This site asks an antibody to handle mixed chemistry: acidic loops, a helix bearing tyrosine and arginine, and strands where polar and hydrophobic residues sit side by side. Covering such a surface means burying the nonpolar parts without stranding the polar ones. The target is a GIY-YIG domain-containing protein from Gammaproteobacteria, and the binder is an antibody Fv.

Target sequence: MSDWKNIGMLDESDCDFSNYNNKIGVYKGELDGKLVYVGKATELNNGGYRKRLRDYTRISNSGRNYPAGLKMYRYKSNINISILMVTTVNEAVNLERETIKKLKPKWNNQA

Starting Fv: VH: QVQLQQSGADLVRPGASVKLSCTASGFTSTNYEIHWVKQRPEQGLEWIGRIYPNNGWTKYAPKFQDKATLTADTSSNTAYLQLSSLTSEDTAVYYCGRLQIPSSWGQGTTLTVSS VL: DIVMTQSQKLMSTSVGDRVSITCKASQIVFDVLAWYQQKPGQSPKPLIYLASNRYTGVPDRFTGSGSGTDFTLTINNVQSDDLADYFCLQQSSALRTFGAGTKLELK

Residues are numbered sequentially along each chain, and those without a VH or VL label belong to the target. All structures and effects on binding here are computed predictions, not measurements. Each design is built on the baseline, the best design so far, and compared with it.

## Design 1: VL R96Y

With R96Y in CDR-L3, the Fv is predicted to bind much more weakly. VL Arg96 hydrogen-bonds to the backbone of Ser77, in a target loop, while the tyrosine variant cannot be placed reliably. A rigid, neutral ring is probably a poor replacement for a flexible, charged donor. The starting Fv remains the baseline.

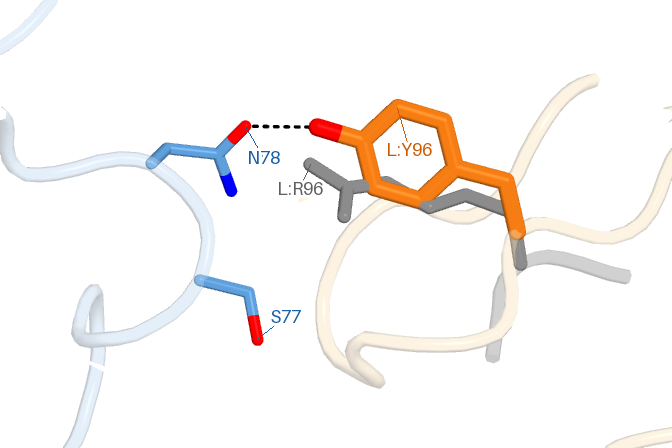
VL R96Y near Ser77 and Asn78, with the old side chain gray, the new one orange and target residues blue. These views use one predicted model apiece and draw its polar contacts as dashes; the text follows the consensus of the predictions, so the two can differ.

## Design 2: VL D31N

The CDR-L1 substitution D31N is predicted to bind more weakly and is dropped. VL Asp31 hydrogen-bonds to Tyr75 and lies against it. The variant's position is uncertain, but asparagine keeps the shape while removing the charge, which suggests that the carboxylate matters beside this helix and its Arg74.

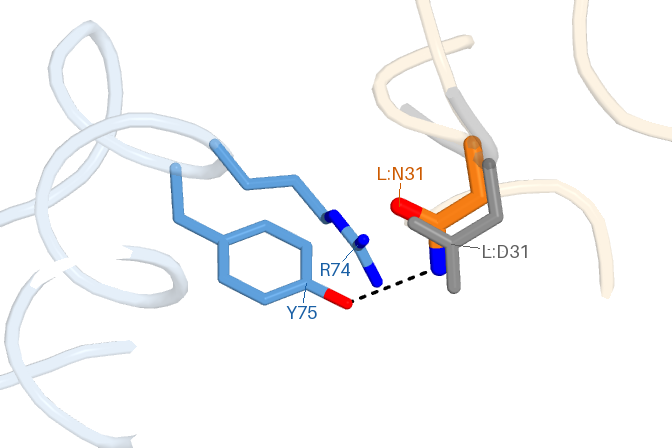
VL D31N with Arg74 and Tyr75.

## Design 3: VL L50D and S92T

Together, L50D in CDR-L2 and S92T in CDR-L3 are predicted to bind much more weakly, and neither is kept. In the baseline, VL Leu50 rests on Tyr75 and VL Ser92 makes a backbone hydrogen bond with Ser77. No dependable structure emerges for the pair. Putting a charge in place of a hydrophobic contact is the likelier problem, though the two effects cannot be separated.

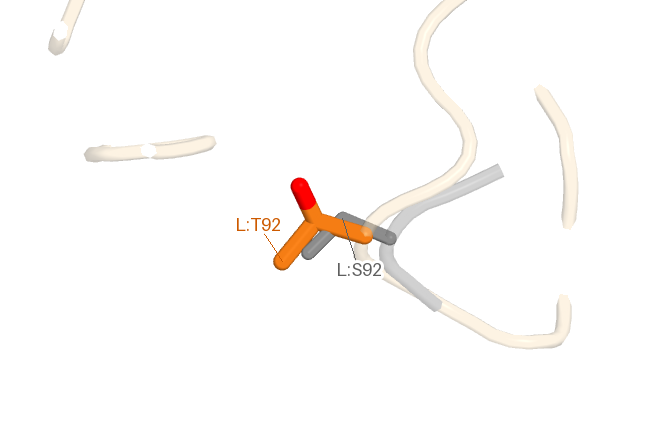
VL S92T, with no target residue close enough to be drawn.

## Design 4: VL F30H

Introducing F30H in CDR-L1 gives a design predicted to bind far more weakly, so the phenylalanine stays. VL Phe30 lies against Tyr73 and Arg74, whereas the variant has no clear binding geometry. Histidine is aromatic too, but smaller and more polar, so this helix face seems to prefer a broad nonpolar ring.

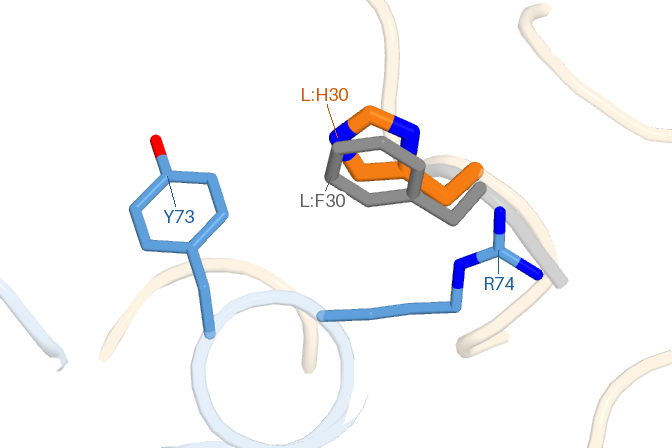
VL F30H with Tyr73 and Arg74, the variant laid onto the earlier design's pose.

## Design 5: VH N54R and VL F30D

This design pairs N54R in CDR-H2 with VL F30D and is predicted to bind more weakly. VH Asn54 only grazes Asn6, while VL Phe30 covers part of the helix. Aspartate might in principle pair with Arg74, but the variant is too uncertainly placed to show it. Losing the ring plausibly contributes, and both substitutions are discarded.

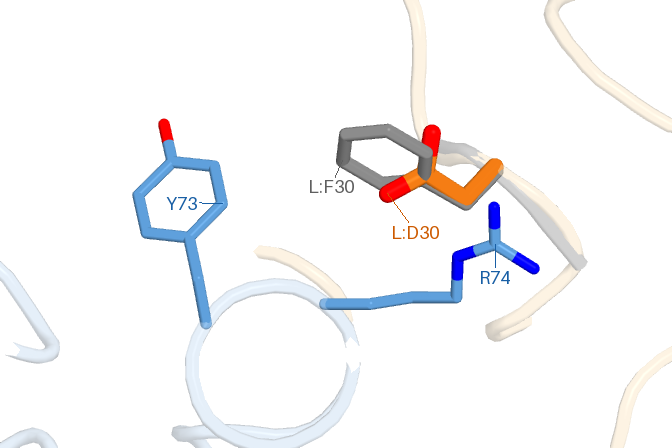
VL F30D beside Tyr73 and Arg74, the variant superposed on the earlier design's pose.

## Design 6: VH Y52W and VL F30L

Combining Y52W in CDR-H2 with VL F30L, the Fv is predicted to bind much more weakly. VH Tyr52 hydrogen-bonds to the strand residues Asn6 and Asn80. Tryptophan removes its hydroxyl and adds bulk, while leucine removes the ring lying on Tyr73 and Arg74. Either could be responsible, and the new contacts are unresolved. The baseline stands.

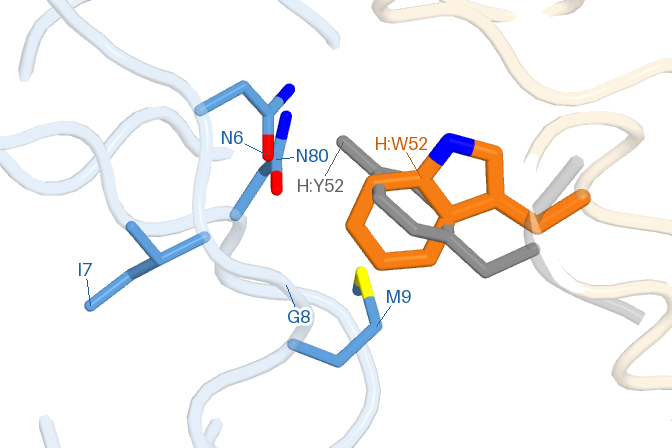
VH Y52W among Asn6, Ile7, Gly8, Met9 and Asn80.

## Design 7: VH Y52R and VL R96K

With VH Y52R and VL R96K, the design is predicted to bind about as tightly as the baseline, and it is not adopted. VH Arg52 trades the asparagine hydrogen bonds for packing on Gly8 and a salt bridge to Glu12. VL Lys96 only brushes Ser77 and Asn78, and VH Asn31 stops packing against Asn80. The salt bridge may offset these losses, or lysine's charge may be enough at VL 96.

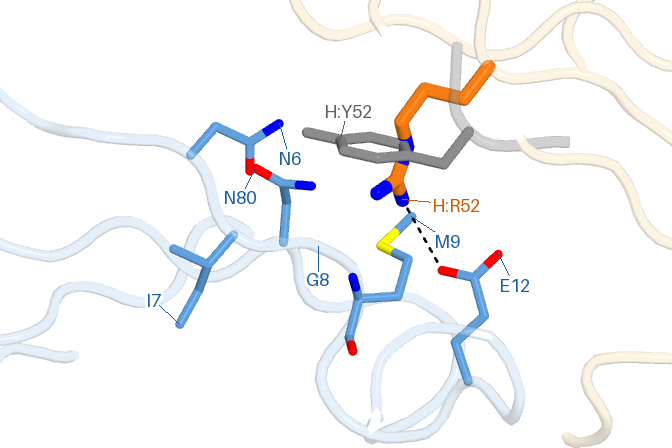
VH Y52R with Asn6, Ile7, Gly8, Met9, Glu12 and Asn80.

## Design 8: VH I101L and VL Q91L

Carrying I101L in CDR-H3 and Q91L in CDR-L3, the Fv is predicted to bind more tightly. VH Leu101 keeps isoleucine's packing and backbone hydrogen bond with Asp32. VL Leu91 retains the backbone bond to Asn78 and adds one to Ser77, although VH Asn31 loses its packing on Asn80. Since the added bond comes from the main chain, leucine may help by settling CDR-L3, but neither substitution is tested alone. Both enter the baseline.

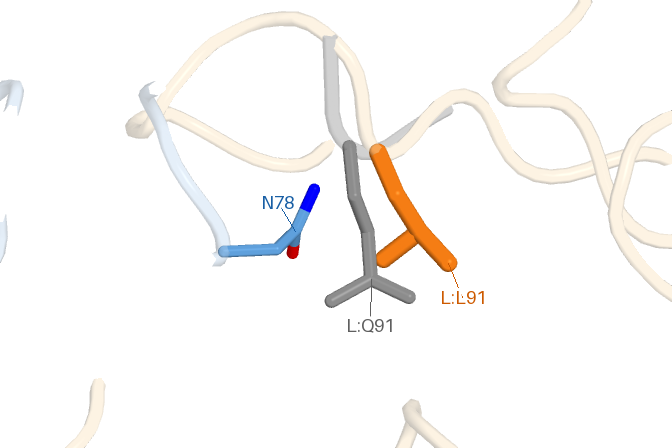
VL Q91L next to Asn78.

## Design 9: VH N31K and VL A94P

N31K in CDR-H1 and A94P in CDR-L3 leave predicted binding essentially unchanged. In the current baseline VH Asn31 hydrogen-bonds to Asn6, but lysine finds no lasting partner. VL Ala94 only skims Asp11 and Ser77, whereas proline sits against Ser77. The loss and gain may cancel, or both may be minor. Neither substitution is retained.

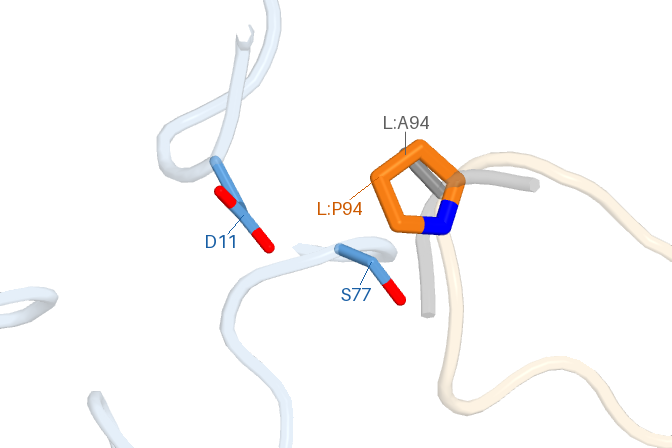
VL A94P with Asp11 and Ser77.

## Design 10: VH N31F and VL F30E

The combination of VH N31F and VL F30E is predicted to bind more weakly and is set aside. It removes the side chain that bonds to Asn6 and the ring on Tyr73 and Arg74, leaving the complex poorly defined. Because every replacement of VL Phe30 so far accompanies a predicted loss, glutamate is the stronger suspect.

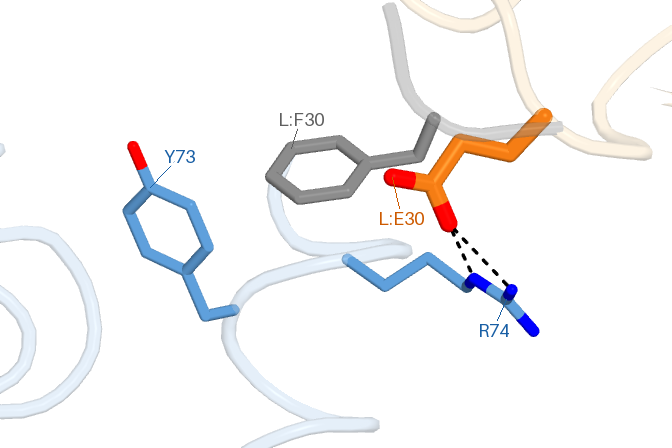
VL F30E facing Tyr73 and Arg74.

## Design 11: VH N31R and VL D31T

When VH N31R joins VL D31T, the Fv is predicted to bind far more weakly, so the baseline holds. The original residues hydrogen-bond to Asn6 and Tyr75, respectively, and the variant finds no convincing orientation. The earlier tolerance of lysine at VH 31 and the cost of VL D31N point toward the missing carboxylate, without clearing the arginine.

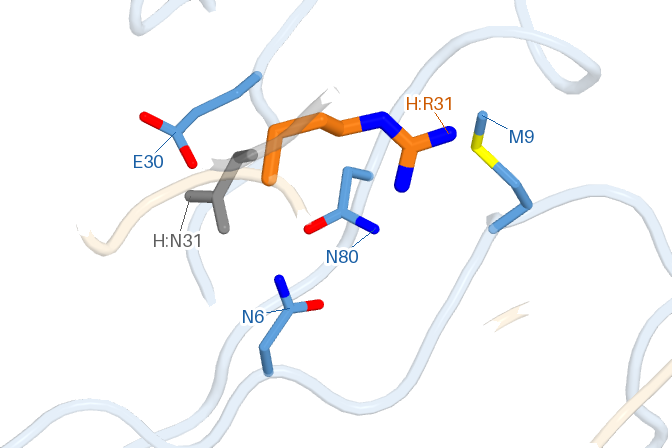
VH N31R near Asn6, Met9, Glu30 and Asn80.

## Design 12: VH P102K

On its own, P102K in CDR-H3 is predicted to bind more tightly and becomes part of the baseline. VH Pro102 has no persistent target contact, but lysine lies against Asp32. Neighbouring VH Leu101 gives up its packing and backbone bond with Asp32 and moves onto Leu31 and Asn78. Releasing proline's constraint may let the loop fit better, and a positive charge suits this acidic spot, although the lysine shows no salt bridge.

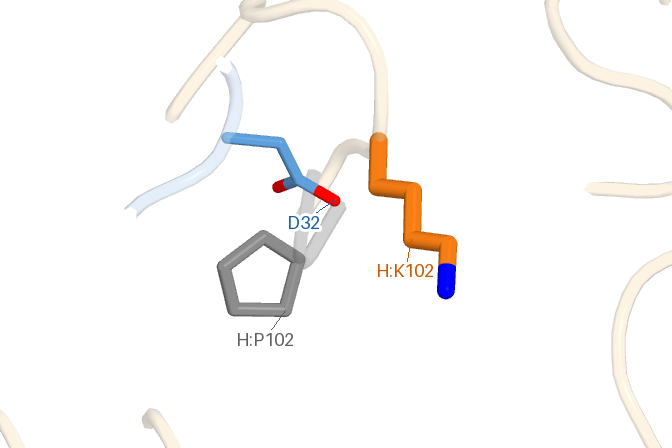
VH P102K with Asp32, the old binder laid onto the new pose.

## Design 13: VL L91F and R96K

With both L91F and R96K in CDR-L3, the design is predicted to bind about equally well and is not carried forward. VL Phe91 and Lys96 keep their predecessors' hydrogen bonds to Asn78 but lose those to Ser77. The VH contacts shift too: VH Asn31 exchanges Asn6 for a backbone bond with Gly33, VH Tyr52 and Trp57 gain packing on Asn80 and Gly8, and contacts with Met9 and Cys15 disappear. Once again, lysine appears tolerable at VL 96.

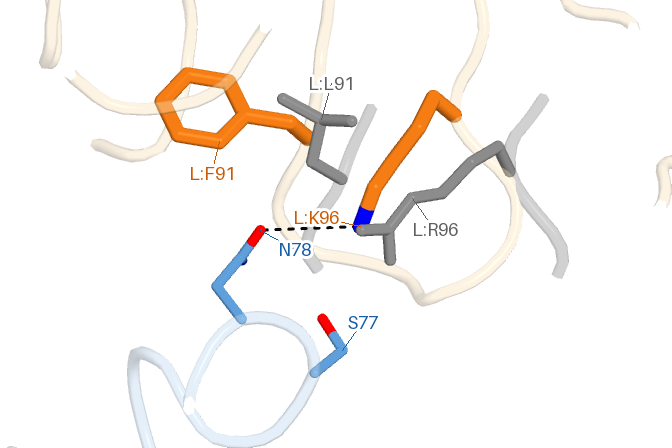
VL L91F and R96K with Ser77 and Asn78.

## Design 14: VL R96T

The single substitution VL R96T is predicted to bind much more weakly, and arginine stays. VL Arg96 hydrogen-bonds to Ser77 and Asn78 in this baseline, while threonine holds no stable contact. Taken with the tyrosine and lysine designs, this suggests that a hydroxyl is insufficient and the position needs a long, positively charged side chain.

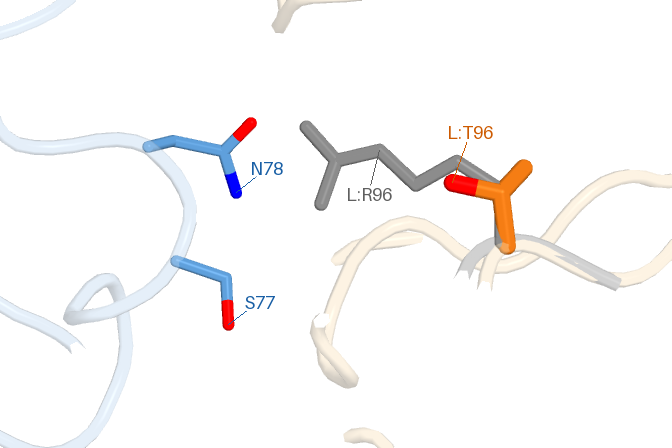
VL R96T beside Ser77 and Asn78.

## Design 15: VH R50N and VL L50F

Predicted binding hardly moves with R50N in CDR-H2 and VL L50F, and the baseline is unchanged. VH Arg50, salt-bridged to Glu12 at the start, is by now only marginally in contact, and asparagine engages nothing consistently. VL Phe50 keeps Tyr75 and also reaches Leu31. Elsewhere, VH Tyr52 gains Met9 and VH Lys102 makes a backbone bond to Asp32, while VH Leu101 leaves Asn78. VL 50 seems to accept a larger hydrophobic residue.

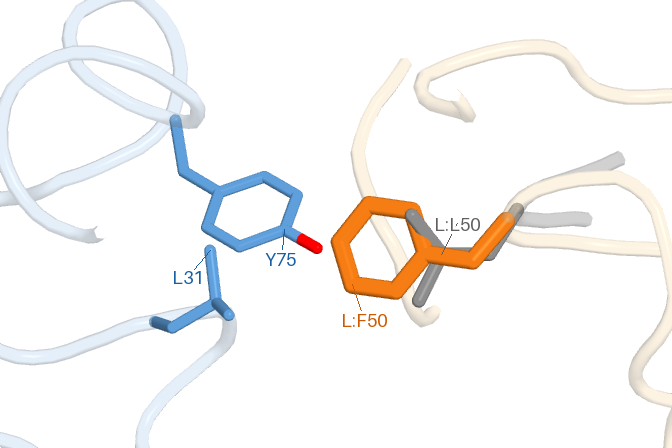
VL L50F with Leu31 and Tyr75.

## Design 16: VH R50I and Y52G

Changing CDR-H2 by R50I and Y52G gives a design predicted to bind about as tightly as before; it is not kept. Neither new residue maintains a target contact, so VH Tyr52's bonds to Asn6 and Asn80 and its packing on Asn6 and Gly8 are gone. Neighbours may compensate, as VH Glu33 now hydrogen-bonds to Asn80 and VH Trp57 meets Met9. Evidently a well-connected residue can still be replaceable.

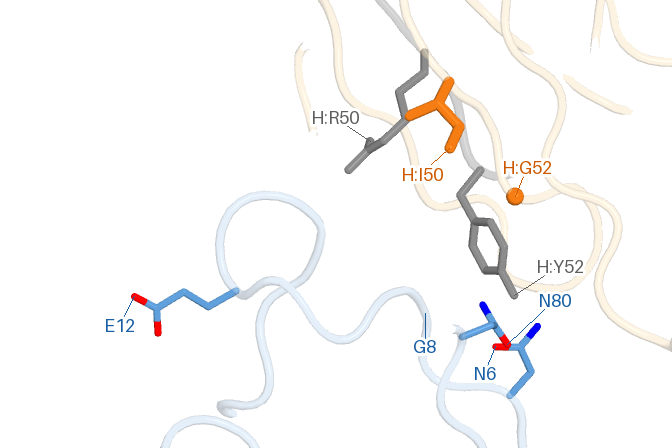
VH Y52G and R50I with Asn6, Gly8, Glu12 and Asn80.

## Design 17: VH K59R

K59R in CDR-H2 makes no appreciable difference to predicted binding, so lysine remains. Both side chains hydrogen-bond to Ser13, and either plausibly suits the acidic loop around it.

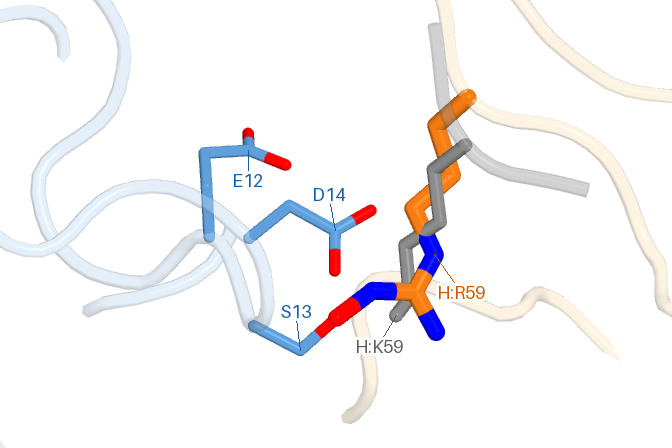
VH K59R with Glu12, Ser13 and Asp14.

## Design 18: VH W57F and Q100L

With W57F in CDR-H2 and Q100L in CDR-H3, the Fv is predicted to bind more tightly, and both are kept. VH Phe57 lies on Gly8, whereas tryptophan lay on Cys15. VH Gln100 merely brushed Met9 and Asn78, but leucine nestles against Leu31, Asp32 and Asn78, as VH Leu101 releases Asn78 and VH Lys102 stops packing on Asp32. VH Asn31 switches from Asn6 to the Gly33 backbone, VH Asn55 bonds to Asn6, and VH Tyr52 packs against Asn80. Better nonpolar burial is a reasonable explanation, though the credit cannot be divided.

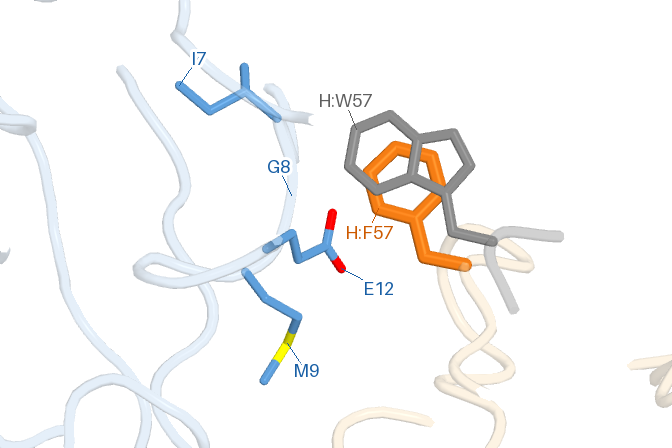
VH W57F with Ile7, Gly8, Met9 and Glu12, the old binder laid onto the new pose.

## The resulting Fv

Design 18 is the best overall, carrying VH W57F, Q100L, I101L and P102K with VL Q91L. It is predicted to bind far more tightly than the starting Fv, with a confidently modelled interface.

Final Fv: VH: QVQLQQSGADLVRPGASVKLSCTASGFTSTNYEIHWVKQRPEQGLEWIGRIYPNNGFTKYAPKFQDKATLTADTSSNTAYLQLSSLTSEDTAVYYCGRLLLKSSWGQGTTLTVSS VL: DIVMTQSQKLMSTSVGDRVSITCKASQIVFDVLAWYQQKPGQSPKPLIYLASNRYTGVPDRFTGSGSGTDFTLTINNVQSDDLADYFCLQLSSALRTFGAGTKLELK

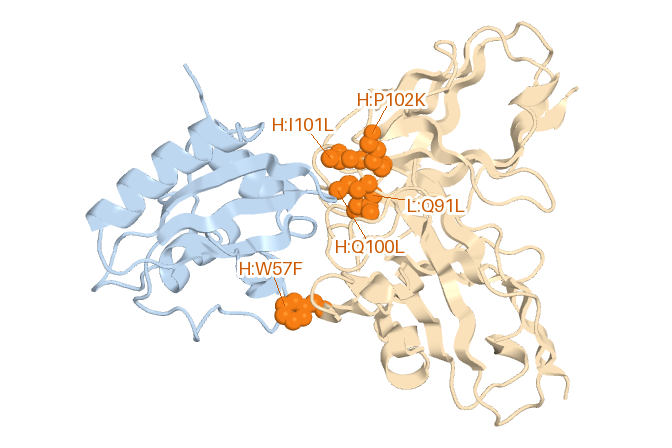
The final complex, with the target pale blue, the binder pale orange and side chains that differ from the start as orange spheres.

## What this target wants

At the helix, the predictions favor a nonpolar aromatic ring at VL 30 against Tyr73 and Arg74, and aspartate at VL 31, which in the final model bonds to Tyr75 and forms a salt bridge with Arg74. At Ser77 and Asn78, they favor a long cation at VL 96, supported by backbone bonds from VL Leu91 and Ser92.

Around Leu31 and Asp32, the preferred CDR-H3 combines leucines at VH 100 and 101 with lysine rather than proline at VH 102, while VH Arg98 supplies a salt bridge to Asp32. The preferred design also lays VH Phe57 on Gly8, though VH 50, 52 and 59 tolerate some change.

The models argue against polar or charged replacements for VL Phe30, neutralizing VL Asp31, and uncharged residues at VL 96. On weaker, paired evidence, they also favor keeping VL 50 hydrophobic.